# Reading mutations in a minibinder against an ankyrin repeat protein

The starting design is a 70-residue minibinder whose two helices and connecting loop lie against an ankyrin repeat domain-containing protein from the Bacteroidota/Chlorobiota group.

Starting design: MTKEEILKEIAELKAEIRETKKAIFALFFSDKGDEGKDPKRRQAKLTELFIKLDEQMKELRKLKKMLKNA

Target: MKKIIFTLLILISGFLKAQNTAVFEAARTNDLKTIENFIKEGNDINLLNSSGYSLLILSVYNNNYEVASYLISQKANLDIQDSSGNSALMGACFKGYSSLVELLLIHKASPDLVNYNKANALFFAATFGQVKCVEILLKYKINTHQKDIFGKTALDYALNQENDSIVSLLK

Predicted starting complex, target first:
């Protein structure tokens, strides 16, 4: 009996790992049907892979608006932070995916989250020159006075990079 | 430094900045690379690269000021 139960547990674990691998690939590749089926079967919408990525984080990082929009409509946690403390909002701001930035903020993603460097989403938008993302974040009242672990604000990084548009927005 | 020397250093530094941004990009969006095997190493490397980028941008700003005054 103990050997049969142990063997069944090993087989169940292997099946669950394969299913989870497939759903993370679906988020990465914008495969909405696989995501829909996974969620409708009662699986955990906030499931994390080994890197701490949720389905929402992977979909946003890959600019997969359809999967991201579906996950949001199904009440995915918008504020999950990966192994570096980065959220979906931070990744969208880093890449300049302004439609996803707006989608996340409209649905109440927290603009005030900080990663392990104490940087919020504004730091990513400012550092990488994403002017439209800065404009959207300001509309949603992001903390512009947040200081990272070096005591610097997003404005300090924009000044160092001489990005006049972002400096003007943050002054 | 001469104007030509400053322009050469600016070009070299811009290439280094491009490589630093590429490394940040690859590390931020890669869940199957080295960071997927050791999350603490991934976070430490991201921190290192952001510090490096900030210092490179400061140096570029200095070189641009030197060029303007050359």
């Amino acid at each position: 009996m103990k050997k049969i139960i142990f063997t069944l547990l090993i087989l169940i674990s292997g099946f669950l790992k394969a299913q989870n691998t497939a759903v993370f690939e679906a988020a990465r590749t914008n495969d909405l049907k696989t995501i829909e089926n996974f969620i409708k079967e009662g699986n955990d919408i906030n499931l994390l892979n080994s890197s701490g990525y949720s389905l929402l984080i992977l979909s946003v990082y890959n600019n997969n608006y359809e999967v991201a929009s579906y996950l949001i409509s199904q009440k995915a946690n918008l504020d999950i932070q990966d192994s570096s403390g980065n959220s979906a909002l931070m990744g969208a701001c880093f890449k300049g995916y302004s439609s996803l930035v707006e989608l996340l903020l409209i649905h109440k993603a927290s603009p005030d989250l900080v990663n392990y460097n104490k940087a919020n989403a504004l730091f990513f938008a400012a550092t990488f020159g994403q002017v439209k993302c800065v404009e959207i974040l300001l509309k949603y009242k992001i903390n512009t006075h947040q200081k990272d672990i070096f005591g610097k604000t997003a404005l300090d990084y924009a000044l160092n990079q001489e990005n006049d548009s972002i400096v003007s927005l943050l002054k | 430094m001469t104007k030509e020397e400053i322009l050469k250093e600016i070009a070299e530094l811009k290439a280094e900045i491009r490589e630093t941004k590429k490394a940040i990009f690859a590390l931020f969006f890669s869940d199957k690379g080295d960071e997927g095997k050791d999350p603490k190493r991934r976070q430490a490397k991201l921190t290192e690269l952001f510090i490096k980028l900030d210092e490179q941008m400061k140096e570029l700003r200095k070189l641009k000021k030197m060029l303007k005054n050359a």

From binder helix 1, Ile24, Phe25, Phe28 and Phe29 gather around target Phe94. In the loop, binder Asp31 forms a salt bridge with target Arg28. Helix 2 hydrogen-bonds to target loops through Arg42 and Gln43, covers target Phe128 with Phe50 and Leu53, and pairs its Asp54 with target Lys152.

All structures and binding effects described here come from prediction, not measurement. Each round mutates the current lead, meaning the best design so far.

## Round 1

Q: What happens when the starting design receives Phe25Val, Asp31Tyr and Asp54Asn?

A: The set is predicted to be deleterious and is dropped. The variant cannot be placed reliably on the target. Removing the charges that pair with target Arg28 and Lys152 may hurt, as may shrinking the side chain beside target Phe94, but these effects cannot be separated.

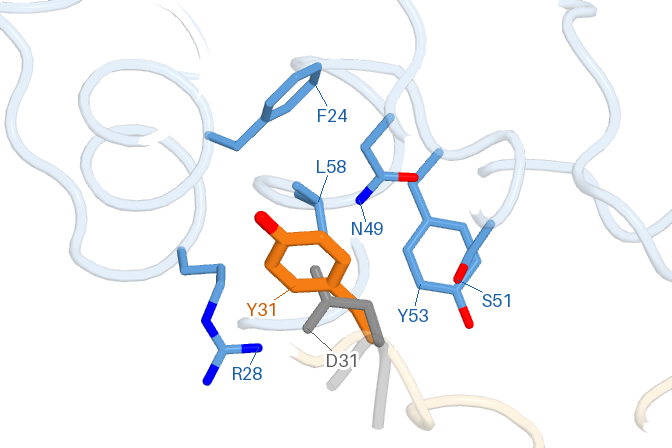
Binder Asp31Tyr, with the old side chain gray, the new one orange, and target residues including Arg28, Asn49 and Tyr53 blue. Throughout, dashed lines are the polar contacts of just the one model drawn; a bond that most other predictions lack is treated as absent in the text.

## Round 2

Q: How does Met57Lys, in helix 2, fare?

A: It is expected to reduce affinity, so the starting design stays. Methionine rests against target Asn160 and Gln161, whereas the lysine variant has no dependable pose. A positive charge may be poorly suited to this partly covered site.

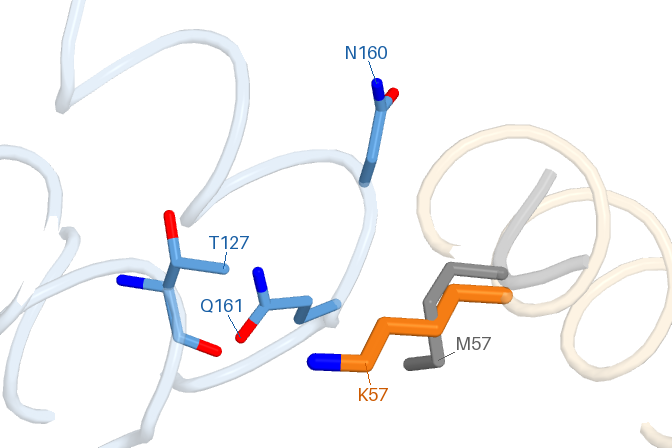
Binder Met57Lys beside target Thr127, Asn160 and Gln161.

## Round 3

Q: What does Leu53Tyr do in helix 2?

A: This mutation is expected to enhance affinity and gives the new current lead. Leucine touches only target Phe128. Tyrosine keeps that contact, reaches target Thr127 and hydrogen-bonds to target Gln161. A ring with a polar tip plausibly suits a hydrophobic patch with a polar rim.

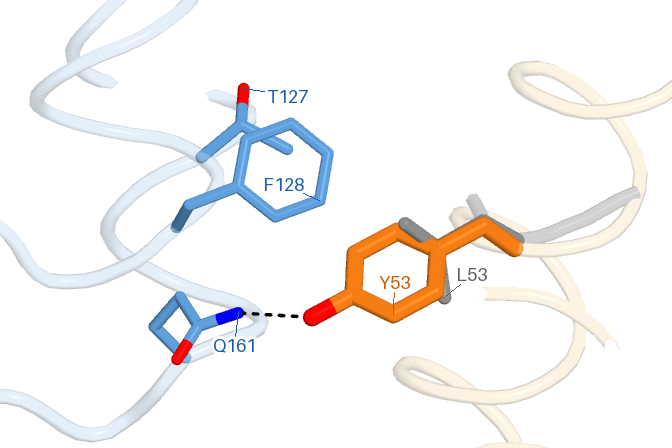
Binder Leu53Tyr with target Thr127, Phe128 and Gln161.

## Round 4

Q: What follows from Arg42Met, Ile51Asp and Lys64Arg, all in helix 2?

A: Together they are predicted to be deleterious, and none is kept. Methionine cannot make arginine's hydrogen bonds to target Tyr53 and Ser84. Binder Asp51 gives up the packing against target Phe150, and binder Arg64 lacks lysine's salt bridge to target Glu162. The pose also moves, and any of these changes could contribute.

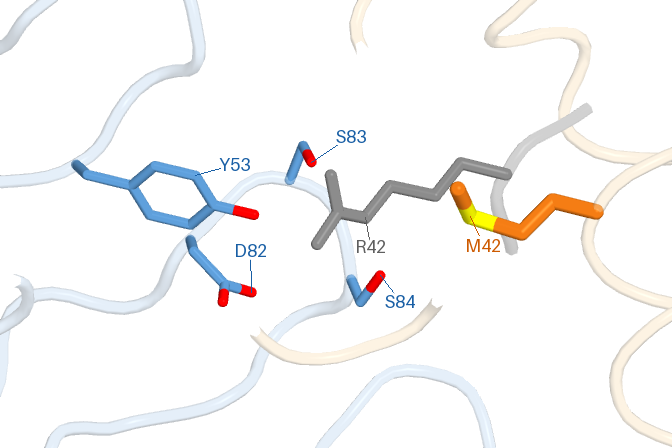
Binder Arg42Met near target Tyr53, Asp82, Ser83 and Ser84.

## Round 5

Q: What is the effect of Gln43Asn in helix 2?

A: The swap is expected to reduce affinity and is discarded. Glutamine lies against target Tyr116 and hydrogen-bonds to target Asn117, while asparagine meets target Ser84 instead. Some helix 1 and loop contacts also disappear. The amide is unchanged, so reach seems to matter in this design.

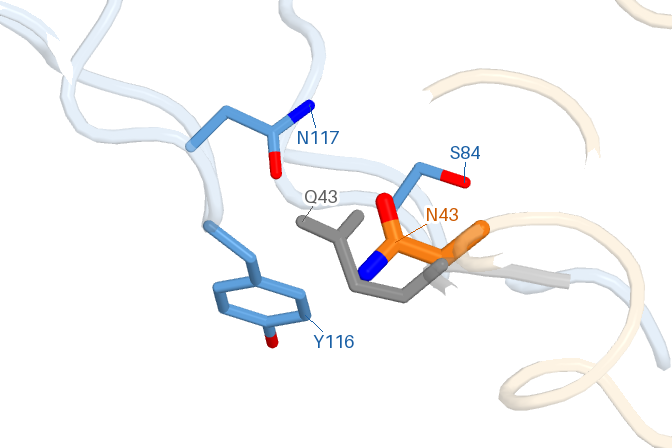
Binder Gln43Asn among target Ser84, Tyr116 and Asn117.

## Round 6

Q: How does the current lead respond to Arg42Lys?

A: The mutation is predicted to be neutral and is not adopted. Lysine keeps the hydrogen bond to target Tyr53 but loses the one to target Ser84. Either long, positively charged donor appears adequate here.

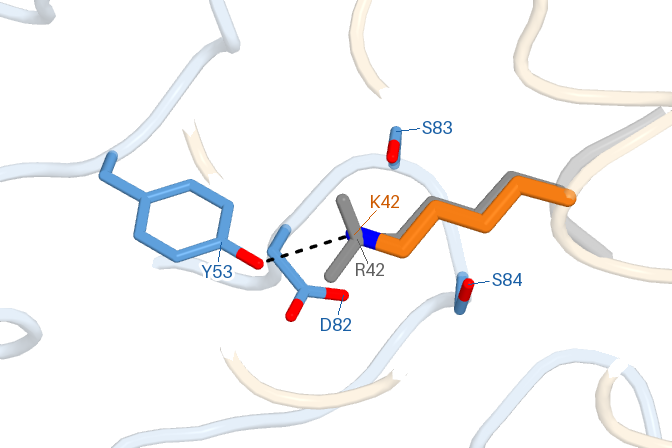
Binder Arg42Lys near target Tyr53, Asp82, Ser83 and Ser84.

## Round 7

Q: What comes of Lys21Asp and Phe25Leu in helix 1, with Asp31Ser in the loop?

A: They are expected to reduce affinity greatly, so the current lead stands. In that lead, binder Lys21 grazes target Phe128, binder Phe25 leans on target Lys95, and binder Asp31 engages target Arg28, Asn49 and Ser51. The variant's placement is uncertain. Losing the loop's salt bridge is one possible cause, shared with round 1, but position 25 changes both times too.

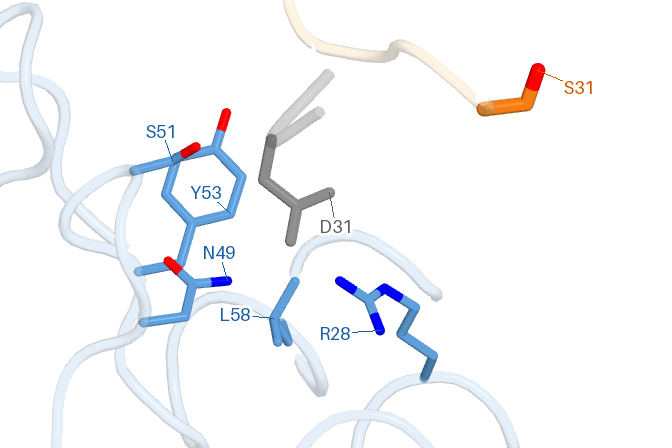
Binder Asp31Ser, with the variant overlaid on the earlier design's pose, near target Arg28, Asn49, Ser51 and Tyr53.

## Round 8

Q: How do Ile51Phe, Asp54Asn and Lys58His play out in helix 2?

A: Predicted affinity is about unchanged, and the set is left behind. Binder Phe51 loses contact with target Phe150, and binder Asn54 trades its contacts, including the salt bridge to target Lys152, for a hydrogen bond to target Gln161. Binder His58 removes a like-charge pairing with that lysine and bonds to the backbone of target Asn160. Gains and losses may cancel as the binder shifts.

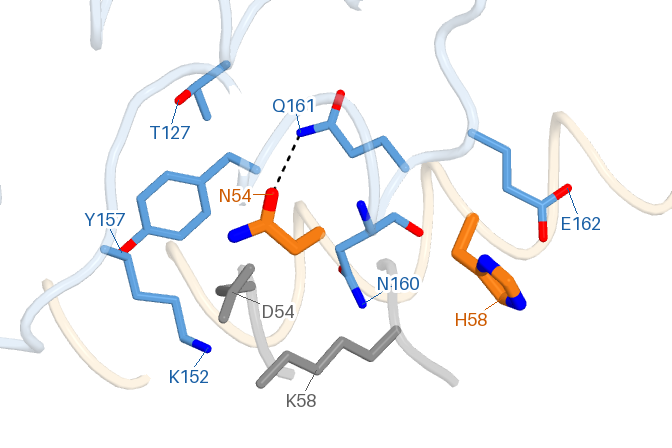
Binder Asp54Asn and Lys58His with target Lys152, Tyr157, Asn160, Gln161 and Glu162.

## Round 9

Q: What does Lys32Arg do in the loop?

A: It is predicted to be neutral, and lysine stays. Arginine gains a salt bridge to target Glu25 but, like lysine, sits near the positive target Arg28, now touching it. Repulsion may offset the attraction.

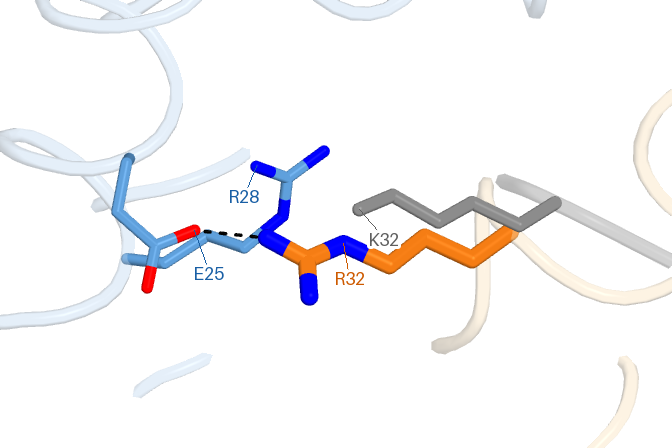
Binder Lys32Arg beside target Glu25 and Arg28.

## Round 10

Q: What happens with Gly36Asn in the loop, plus Tyr53Glu and Lys58Gln in helix 2?

A: This trio is predicted to be strongly deleterious and is rejected. No trustworthy pose emerges. Beforehand, binder Gly36 skims target Ser50 and Ser51, and binder Lys58 touches target Asn160. Putting a charge in place of the ring over target Thr127 and Phe128 is a likely cause given round 3, though it is not tested alone.

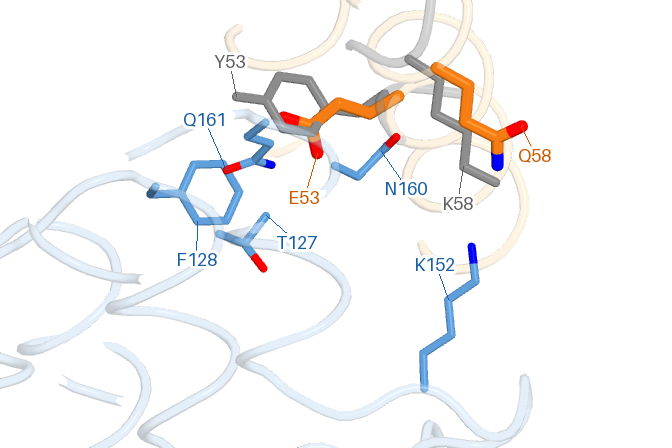
Binder Tyr53Glu and Lys58Gln with target Thr127, Phe128, Lys152, Asn160 and Gln161.

## Round 11

Q: How does Met66Glu, near the end of helix 2, fare?

A: It is expected to leave affinity much the same and is not retained. Neither side chain makes lasting contact with the target, which probably explains the indifference.

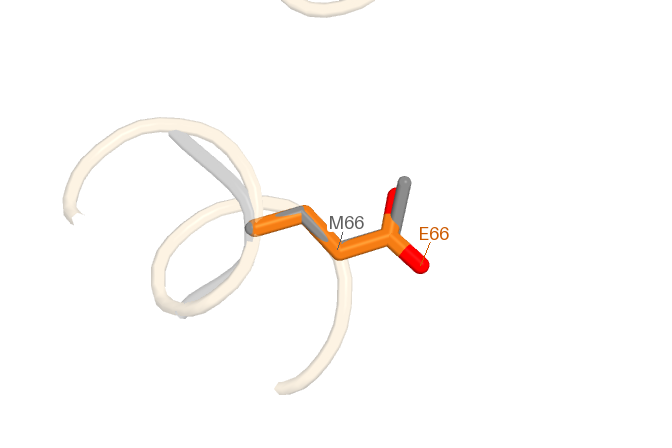
Binder Met66Glu, with no target residue near enough to draw.

## Round 12

Q: What follows from Thr47Glu, Met57Trp and Lys58Ser in helix 2?

A: The combination is predicted to be beneficial and becomes the current lead. Binder Glu47 touches target Asn117 without threonine's hydrogen bond, and binder Trp57 lies on target Gln161. Binder Ser58 hydrogen-bonds to target Asn160 and removes a positive charge near target Lys152.

Elsewhere, binder Lys21 and Ile24 settle onto target Phe128, while binder Tyr53 loses its hydrogen bond to target Gln161. Less repulsion and new packing may both help, but no single mutation can be credited.

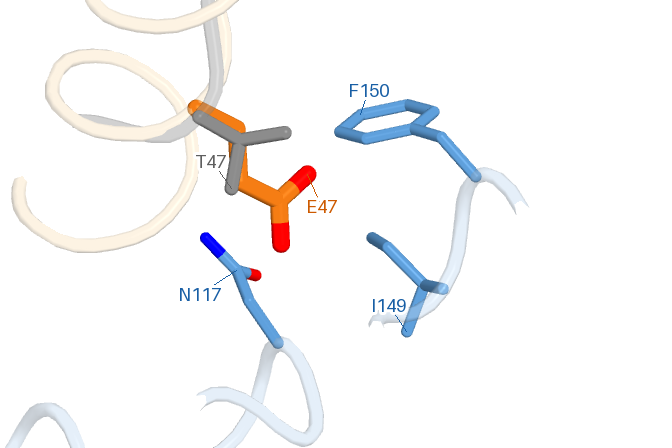
Binder Thr47Glu near target Asn117, Ile149 and Phe150.

## Round 13

Q: What is the effect of Phe25Tyr in helix 1, with Arg42Lys and Gln43Asn in helix 2?

A: The set is predicted to be neutral, leaving the current lead in place. Binder Tyr25 gains a hydrogen bond to the backbone of target Phe94 but leaves target Lys95 and Phe128. Binder Lys42 still bonds to target Tyr53, and binder Asn43 bonds to target Ser83 and Ser84 while losing target Asn117. The cost of Gln43Asn in round 5 may be offset here, or may depend on the surrounding design.

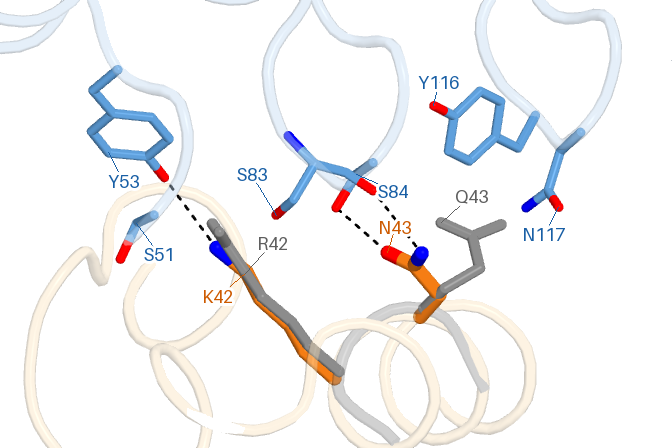
Binder Gln43Asn and Arg42Lys with target Tyr53, Ser83, Ser84, Tyr116 and Asn117.

## Round 14

Q: What comes of Ser30Tyr and Asp31Ser in the loop, with Asp54Pro in helix 2?

A: They are expected to reduce affinity sharply and are dropped. Binder Tyr30 finds no stable partner, and the salt bridges to target Arg28 and Lys152 vanish with the aspartates. Proline still touches target Tyr157 but may distort the helix. Since round 8 tolerates an uncharged binder residue 54, losing that charge alone seems an insufficient explanation.

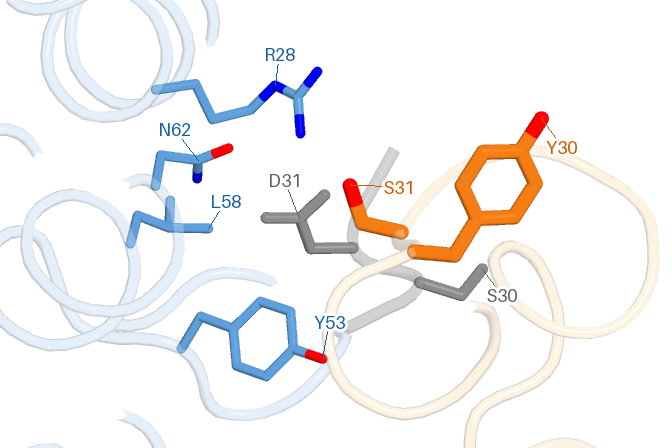
Binder Asp31Ser and Ser30Tyr near target Arg28, Tyr53, Leu58 and Asn62.

## Round 15

Q: How does Phe28Ala in helix 1 fare alongside Arg42Lys and Phe50Tyr in helix 2?

A: These mutations are expected to enhance affinity, and all enter the current lead. Binder Ala28 keeps its backbone hydrogen bond to target Tyr53 but surrenders the ring's packing against target Tyr61, Asn86, Gly91, Phe94 and Phe124. Binder Phe29 newly reaches target Asn86 and Met90, suggesting that it takes over the vacated space.

Binder Lys42 bonds to target Ser83 and Ser84, and the ring at binder position 50 moves from target Phe128 to Asn117. The contacts do not reveal which mutation drives the gain.

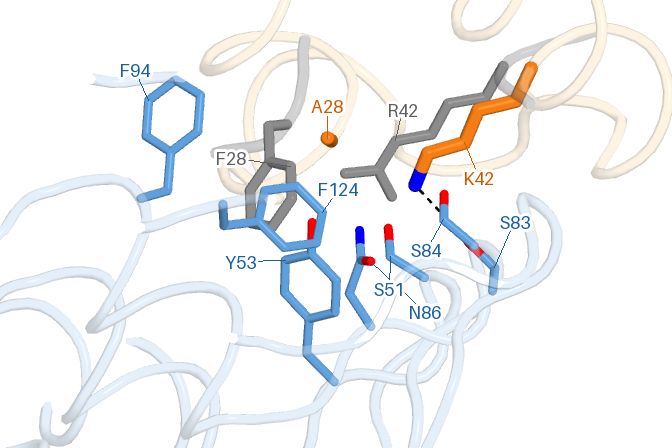
Binder Phe28Ala and Arg42Lys with target Tyr53, Ser83, Ser84, Asn86, Phe94 and Phe124.

## Round 16

Q: What happens with Phe25Tyr in helix 1, Asp34Ser in the loop and Arg41Glu in helix 2?

A: Little change in affinity is expected, and the set is not kept. Like phenylalanine, binder Tyr25 rests on target Phe94 and Lys95. Binder Ser34 only brushes target Ser51 and Tyr53, and binder position 41 has no consistent partner before or after.

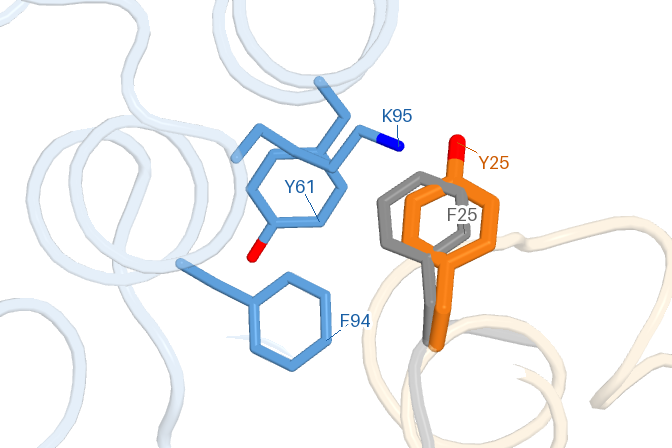
Binder Phe25Tyr beside target Tyr61, Phe94 and Lys95.

## What this target wants from a binder

The best design comes from round 15 and is predicted to bind far better than the start. It carries Phe28Ala, Arg42Lys, Thr47Glu, Phe50Tyr, Leu53Tyr, Met57Trp and Lys58Ser.

Final design: MTKEEILKEIAELKAEIRETKKAIFALAFSDKGDEGKDPKRKQAKLEELYIKYDEQWSELRKLKKMLKNA

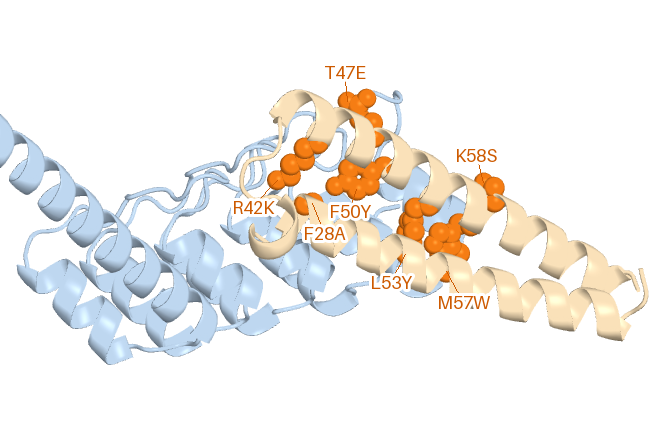
The final complex, with the target pale blue, the binder pale orange, and side chains that differ from the start as orange spheres.

On helix 1, the predictions favor hydrophobic cover around target Phe94, supplied by binder Ile24, Phe29 and either phenylalanine or tyrosine at 25. Binder position 28 can be small, at least alongside its round 15 partners. In the loop, they favor keeping binder Asp31 opposite target Arg28, although it is only ever replaced together with other residues.

On helix 2, the clearest predicted preference is for binder Tyr53 over target Thr127 and Phe128. The favored designs also have arginine or lysine at 42, glutamine at 43 reaching target Asn117, aspartate at 54 facing target Lys152, and a bulky uncharged residue at 57. A small polar residue at 58 has support only in combination.

The predictions disfavor lysine at binder position 57 and, as a lone mutation, asparagine at 43. With less certainty, because the mutations come in groups, they argue against methionine at 42, acids at 51 or 53 facing the target's aromatic rings, proline at 54, and the loss of binder Asp31.